A Nanobody Against Bacterial Phosphopantothenoylcysteine Decarboxylase

A leucine on one helix of bacterial phosphopantothenoylcysteine decarboxylase offers a nonpolar side chain around which a binder can gather its own. This enzyme of coenzyme A biosynthesis is the target, and the binder is a nanobody of 113 residues. Everything said here about binding, structures and outcomes alike, comes from computed models rather than measurements.

The target sequence is: MLLRDRKMIVTGGPTREWLDPVRFISNPSTGRMGVAIAEACFGRSKDTVFIHGPIYAELLNAKKFRCTPVETTEDMLKAVLKELEENSVLIMAAAPADYSPENKVVKK

The starting nanobody sequence is: QVQLQESGGGLVQAGGSLRLSCAASGNIQSLKIVGWYRQAPGKEREFVAAILSSGRTLYADSVKGRFTISRDNAKNTVYLQMNSLKPEDTAVYYCASVQNAYWGQGTQVTVSS

The two are predicted to dock like this:
């Protein structure tokens, strides 16, 4: 199946896990890799969605692909699960602790 | 290639219980995230529950506290225990390998009043 027929689901950026109303645990990620991947997929696929944690808004300026902001690992996973379709390809550029699979290369 | 086969569907009275099974073939390592989805007539397919290879579980709000997802790695099988069933749970239930987007053929669950 060609990339043009695929729905691309790309994750990026960190997640936050709140310890209390003031403090949180987060992984060090800017989201740049995820944005780059989503941008490369957009226009070459049937649909592209970028599901991302807290990142600087300027990274998304003028980007045309759909974006779904999330905060926690659980919310990121829920958003991925909601977007999944039969023709989907998942690219994890965010690294939630529970799964950090090697990025699966979208078939070139 | 991973193939998925659901079983355990059927007719059950409201308030009853049912256990669905999702047997996988092929490489067990490709089952890093397994999810259950359902689709009722005239509605879009919706997420129900997922289990990660770490054992972490996620549930849709509509099923929290009533449904339990679990995995038996030796049998290469994921289960969905459905308790306190409601007529609103009537649907075809699908299991999926989320990372690879492999889907089973579905099993019908019908909950009568």

Residues are numbered sequentially along each chain, without an antibody numbering scheme. The leucine is target L81, and in the starting model it is surrounded by binder Y37 and F47 from the framework, A50 from CDR2 and V98 from CDR3. Y37 also forms a hydrogen bond to its backbone. To one side, binder R56 and L58 rest on target T73, E74 and L77. To the other, binder W103 and A101 lie along the target loop from L84 to S88. Each candidate carries one substitution and is compared with the parent sequence, meaning the best design up to that point.

The first candidate is Y59R, in CDR2, where the tyrosine only grazes target K78. Predicted binding is essentially unchanged, and the parent sequence stands. The arginine grazes K78 just as lightly. Two positive side chains might be expected to repel, but this position seems too peripheral for the charge to matter.

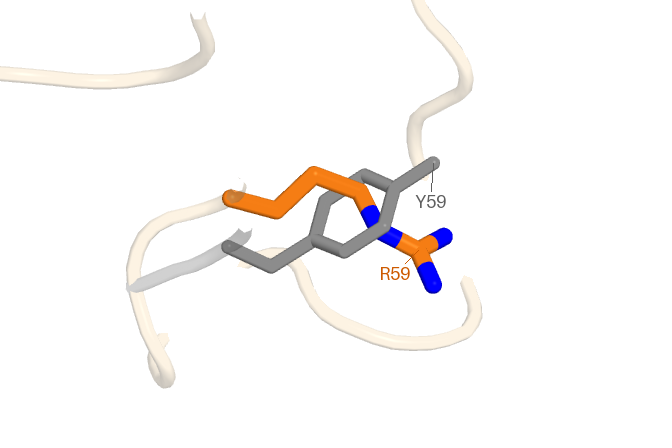
Binder Y59R, with no target residue near enough to draw; in the close-ups the old side chain is gray, the new one orange and target residues blue. Dashes in these pictures mark polar contacts in a single prediction; only those that persist from model to model count as bonds in the text.

R56N shortens and neutralizes a CDR2 arginine that lies against target T73. The substitution is computed to be neutral and is not kept. The asparagine has no lasting contact with the target, while elsewhere binder R45 forms a salt bridge with target E86. Either the T73 contact is worth little, or the new ion pair makes up for it.

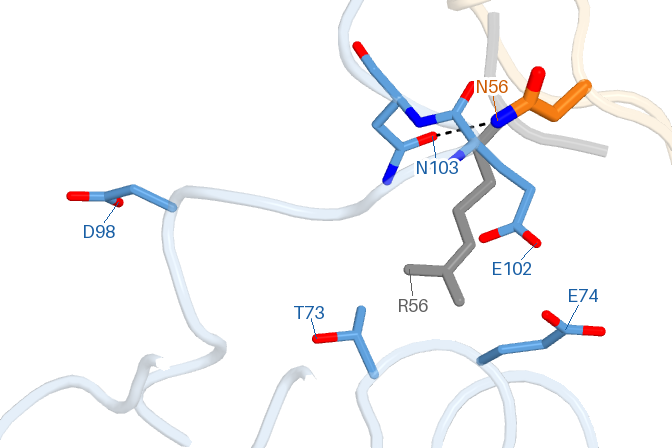
Binder R56N with target T73, E74, D98, E102 and N103.

In CDR1, I33R replaces an isoleucine that has no steady contact with the target. It is predicted to impair binding severely, and I33 stays. The model no longer settles on a reliable arrangement of the two proteins. In the parent pose, position 33 lies near target L77, V80, L81 and Y99, so a likely cause is the cost of placing a long, charged side chain among groups that cannot replace the water around it.

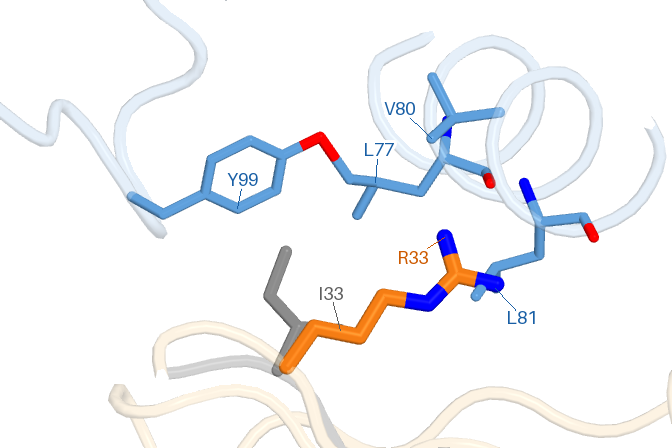
Binder I33R, overlaid on the parent pose, with target L77, V80, L81 and Y99.

S54A removes the hydroxyl from a CDR2 serine that makes no regular contact with the target. The computed effect is negligible, so the serine remains. The alanine is equally unengaged, as one would expect when neither side chain has a partner to gain or lose.

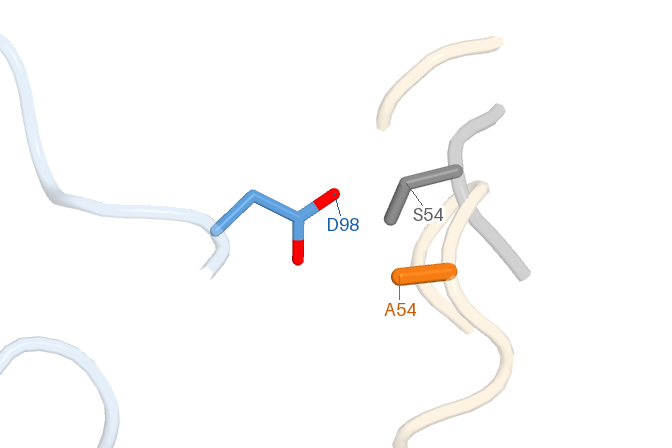
Binder S54A with target D98.

Y59I returns to the CDR2 tyrosine that brushes target K78, this time with a branched aliphatic side chain. Binding is predicted to stay about the same, and the parent sequence is retained. The isoleucine loses even that faint contact. Since aromatic, charged and aliphatic residues all fare alike here, position 59 probably contributes little to the interface.

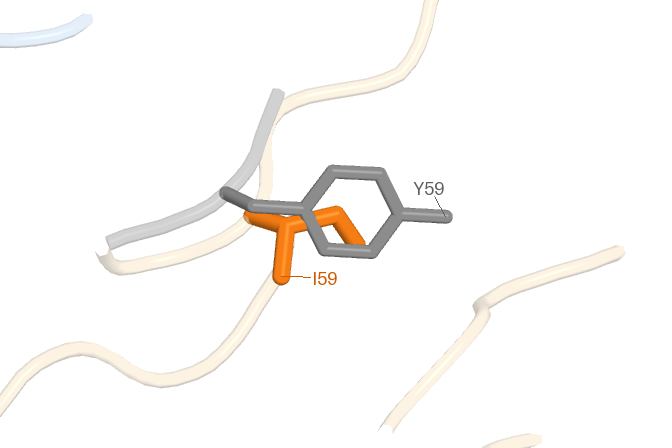
Binder Y59I, with no target residue close enough to be shown.

Q99D puts a shorter, acidic side chain into CDR3, in place of a glutamine that just reaches target L90. This substitution is predicted to improve binding, and the candidate becomes the parent sequence. The aspartate itself touches L90 no more than the glutamine did. The gains appear elsewhere: binder K32 now rests against target Y99, and binder R45 lies against target E86 and forms a salt bridge with it. The benefit may come from a small adjustment in how the whole nanobody sits, although the aspartate's own contacts do not explain it.

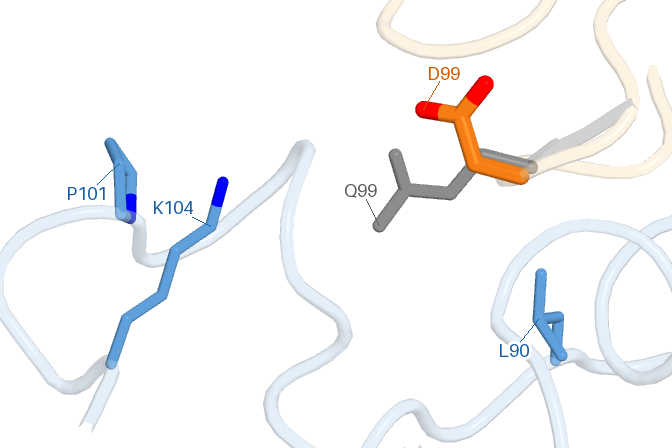
Binder Q99D with target L90, P101 and K104.

K32F exchanges the CDR1 lysine now resting on target Y99 for an aromatic ring. The computed result is strongly unfavorable, and the lysine is kept. No dependable pose emerges for the complex. Phenylalanine beside tyrosine can look like a natural pairing, but a lysine can lay its flexible chain along a ring while leaving its charge in water. A broad, rigid phenyl group may be unable to fit the same space.

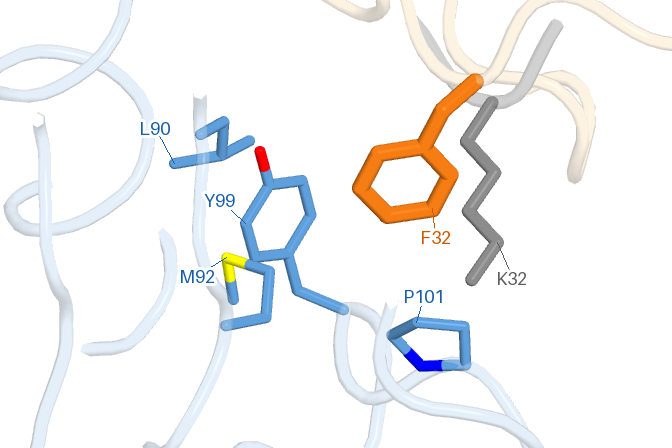
Binder K32F with target L90, M92, Y99 and P101.

Next door, I33M alters an isoleucine that, in the present parent sequence, also leans on target Y99. Methionine is predicted to boost binding and is carried forward along with D99. It keeps the Y99 contact and extends to target L77 and L81. Methionine is unbranched and flexible, which plausibly lets it reach into the nonpolar patch on the helix. Arginine also offers length, but with a charge that this patch appears not to accept.

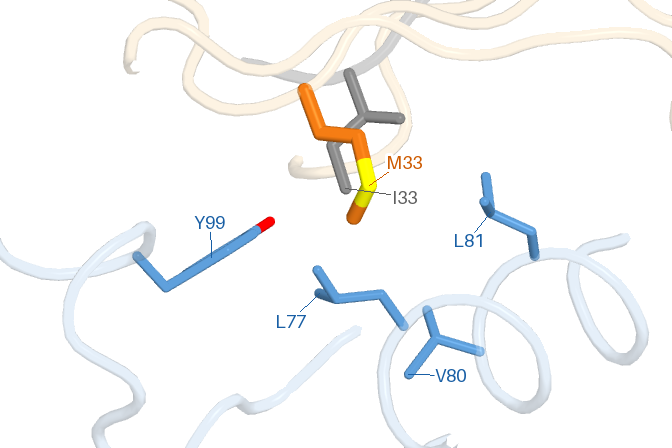
Binder I33M with target L77, V80, L81 and Y99.

K32F is now made with M33 beside it, again replacing a lysine that lies on target Y99. It is predicted to diminish binding sharply, leaving the parent sequence as it was. This time there is a pose to inspect. The phenylalanine sits against target L77 and M92 instead of Y99, while binder R56 loses its contact with target D98 and binder L58 loses its contact with target K78. The ring seems to find nonpolar partners only by disturbing the fit of CDR2. New hydrophobic contacts are no assurance of a better interface.

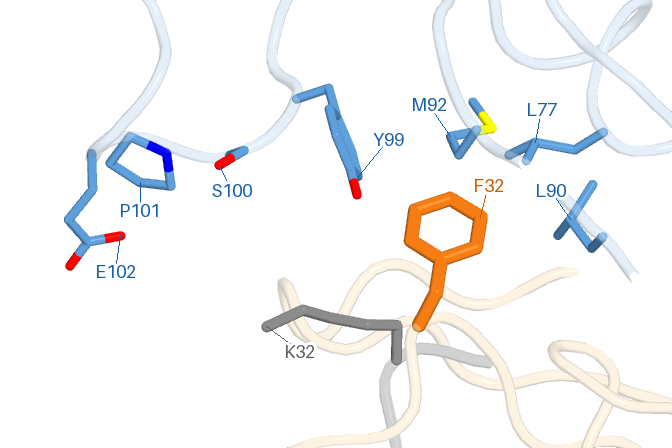
Binder K32F with target L77, L90, M92, Y99 and P101.

N100D gives a negative charge to a CDR3 asparagine that has no stable target contact. The prediction shows no appreciable difference, and the asparagine stays. The aspartate merely skims target S88, which suggests that the position is still too loosely engaged to discriminate between an amide and an acid.

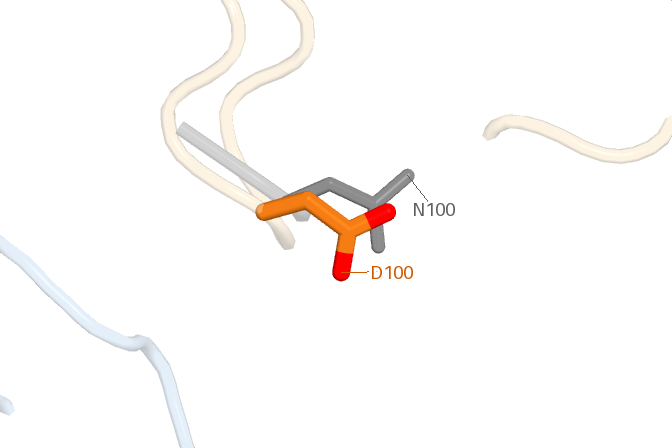
Binder N100D, with no target residue within drawing range.

Q29A trims a CDR1 glutamine that makes glancing contact with target E102. Computed binding holds steady, and the substitution is not adopted. The alanine does not reach the target. A fleeting contact between flexible polar side chains is usually worth little, because water serves both about as well.

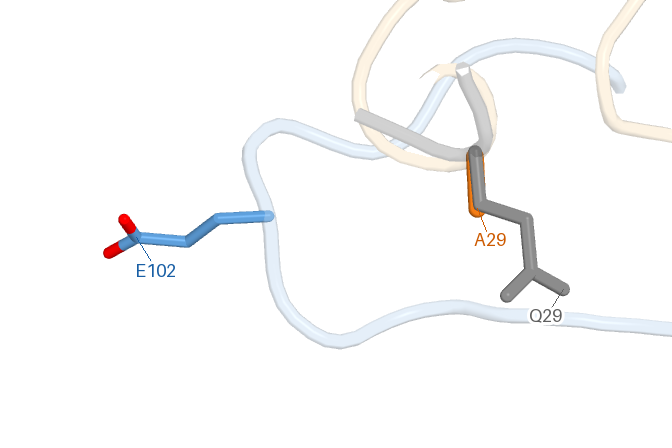
Binder Q29A with target E102.

A101G removes the methyl group from a CDR3 alanine that by now only lightly touches target L84, E85, E86 and S88. The substitution is computed to be favorable and joins D99 and M33 in the parent sequence. The glycine backbone forms hydrogen bonds with the backbone of target N87 and S88. Its neighbors engage too: binder D99 pairs backbone to backbone with target L90, and the backbone of binder N100 bonds to target R6. Binder M33 gives up its contact with target L77, and binder L58 its contact with target E74. The likely explanation is that glycine, with no side chain and greater backbone freedom, lets CDR3 lie close along the target's loop and strand, much as one strand joins the edge of a sheet. That pairing appears to outweigh the lost packing.

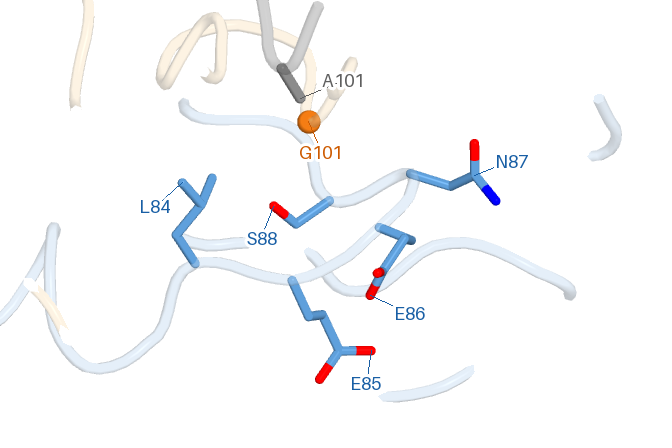
Binder A101G with target L84, E85, E86, N87 and S88.

L58I moves the branch point of a CDR2 leucine that sits against target L77 and K78. It is predicted neither to improve nor to impair binding, so the leucine remains. The isoleucine keeps both contacts and also reaches target L81. Either aliphatic shape seems to cover this part of the helix adequately.

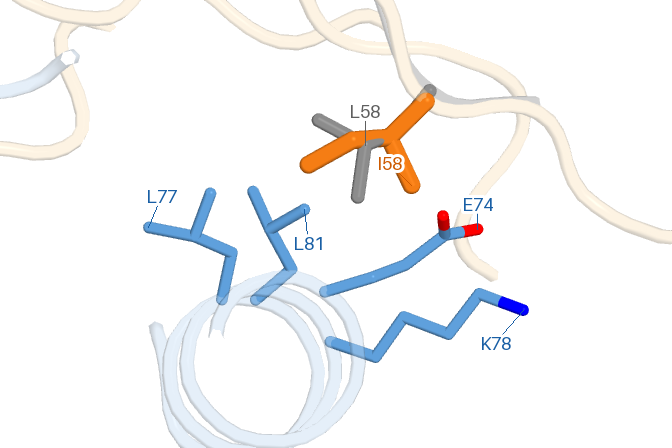
Binder L58I with target E74, L77, K78 and L81.

S97I introduces a larger, nonpolar side chain at the start of CDR3, where the serine scarcely meets target L84. The candidate is computed to be on a par with the parent sequence and is set aside. The isoleucine makes no firmer contact with L84, though binder R56 picks up target T73. Added hydrophobic bulk presumably helps only where it actually meets the target.

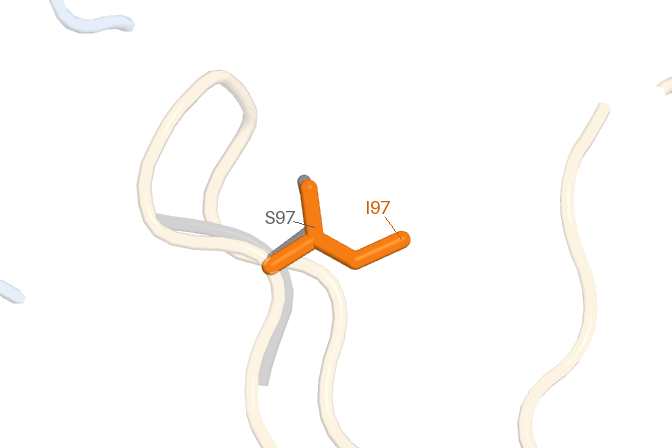
Binder S97I, with no target residue near enough to appear.

N100D is made again, now with G101 in place and the asparagine's backbone bonded to target R6. In this setting it is predicted to impair binding, and N100 is retained. The backbone bond to R6 survives and binder Y37 gains packing against target L81, so the contacts do not account for the decline. The aspartate forms no salt bridge with R6. One possibility is that a second negative charge beside binder D99, harmless while the loop was loose, becomes costly once the loop lies against the target. The same substitution can have different effects in different parent sequences.

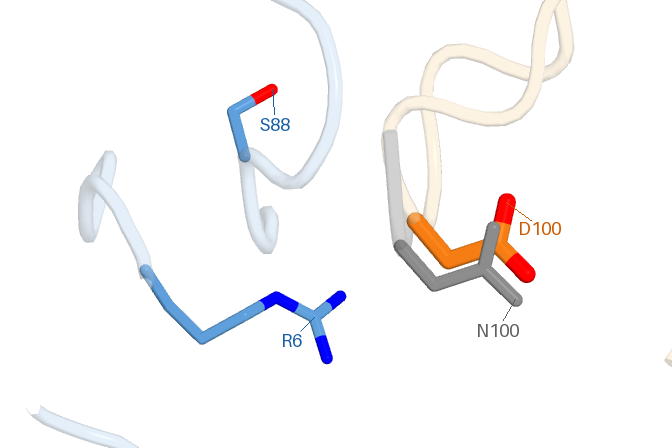
Binder N100D with target R6 and S88.

G101N restores a side chain to the CDR3 position whose backbone pairs with target N87 and S88. The change is computed to be unfavorable, and the glycine stays. The asparagine bonds to the backbone of target E86 and S88, but the original backbone pairing is gone, as are the bonds from binder D99 to target L90 and from binder N100 to target R6. New contacts of binder R45 with target E86 and of binder S54 with target D98, the latter including a hydrogen bond, do not make up the difference. Together with the alanine result, this suggests that a side chain here holds CDR3 away from the target strand.

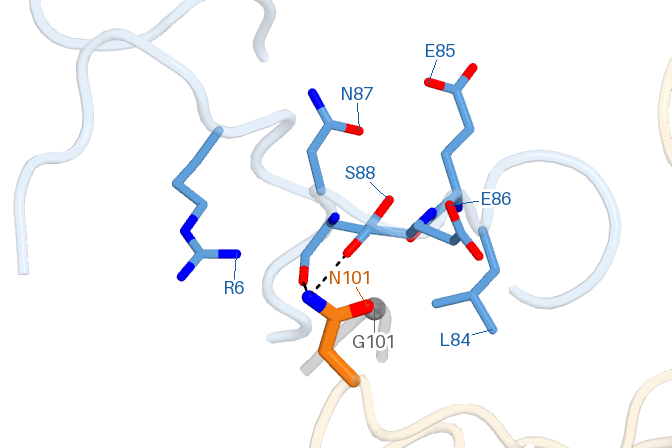
Binder G101N with target R6, L84, E85, E86, N87 and S88.

M33V places a short, branched residue in CDR1, where the methionine packs against target L81. Valine is predicted to diminish binding greatly and is not kept. It makes only marginal contact with target L81 and L90, and the loss comes despite new contacts of binder K32, R56 and L58 with target M92, T73 and E74, respectively. Across the residues tried, position 33 seems to need both reach and nonpolar character: valine and isoleucine offer less reach than methionine, and arginine brings a charge.

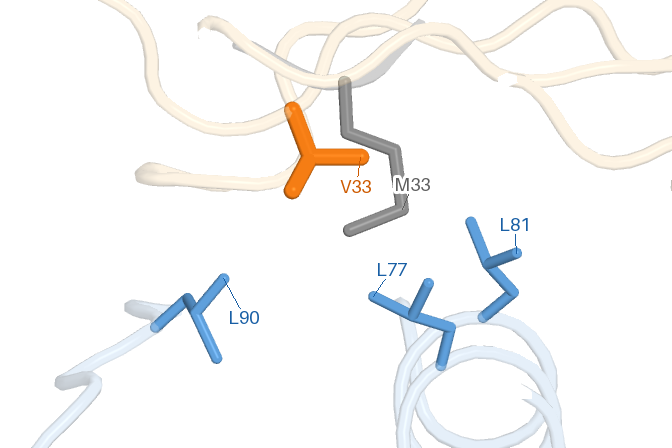
Binder M33V with target L77, L81 and L90.

The best design overall carries I33M, Q99D and A101G. It is predicted to bind far better than the starting nanobody, and its interface is modelled with confidence.

The final nanobody sequence is: QVQLQESGGGLVQAGGSLRLSCAASGNIQSLKMVGWYRQAPGKEREFVAAILSSGRTLYADSVKGRFTISRDNAKNTVYLQMNSLKPEDTAVYYCASVDNGYWGQGTQVTVSS

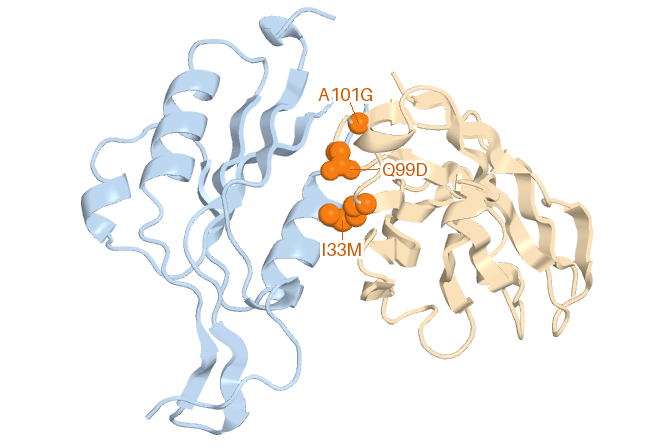
The final complex, with the target in pale blue, the binder in pale orange and the side chains that differ from the start as orange spheres.

The predictions favor a binder that encloses target L81 and its nonpolar neighbors in uncharged, largely hydrophobic side chains. Binder M33, F47, A50 and V98 pack on L81, while Y37 bonds to its backbone and covers target L84. Binder L52 rests on target L77 and Y99, L58 on target L77 and K78, and W103 along target L84 to E86. Of these positions, only 33 and 58 are varied: 33 does best with a long, flexible, nonpolar side chain, and 58 accepts leucine or isoleucine.

They also favor a CDR3 that meets the target through its backbone, with aspartate at 99, asparagine at 100 and glycine at 101 bonding to target L90, R6, N87 and S88. Around the rim, binder R45 and R56 form modelled salt bridges with target E86 and D98, although no candidate isolates the value of either. Binder positions 29, 54, 59 and 97 are indifferent to the substitutions tried. What the models disfavor is arginine or valine at 33, phenylalanine in place of the lysine at 32, a side chain at 101, and an acid at 100 once CDR3 is paired with the target.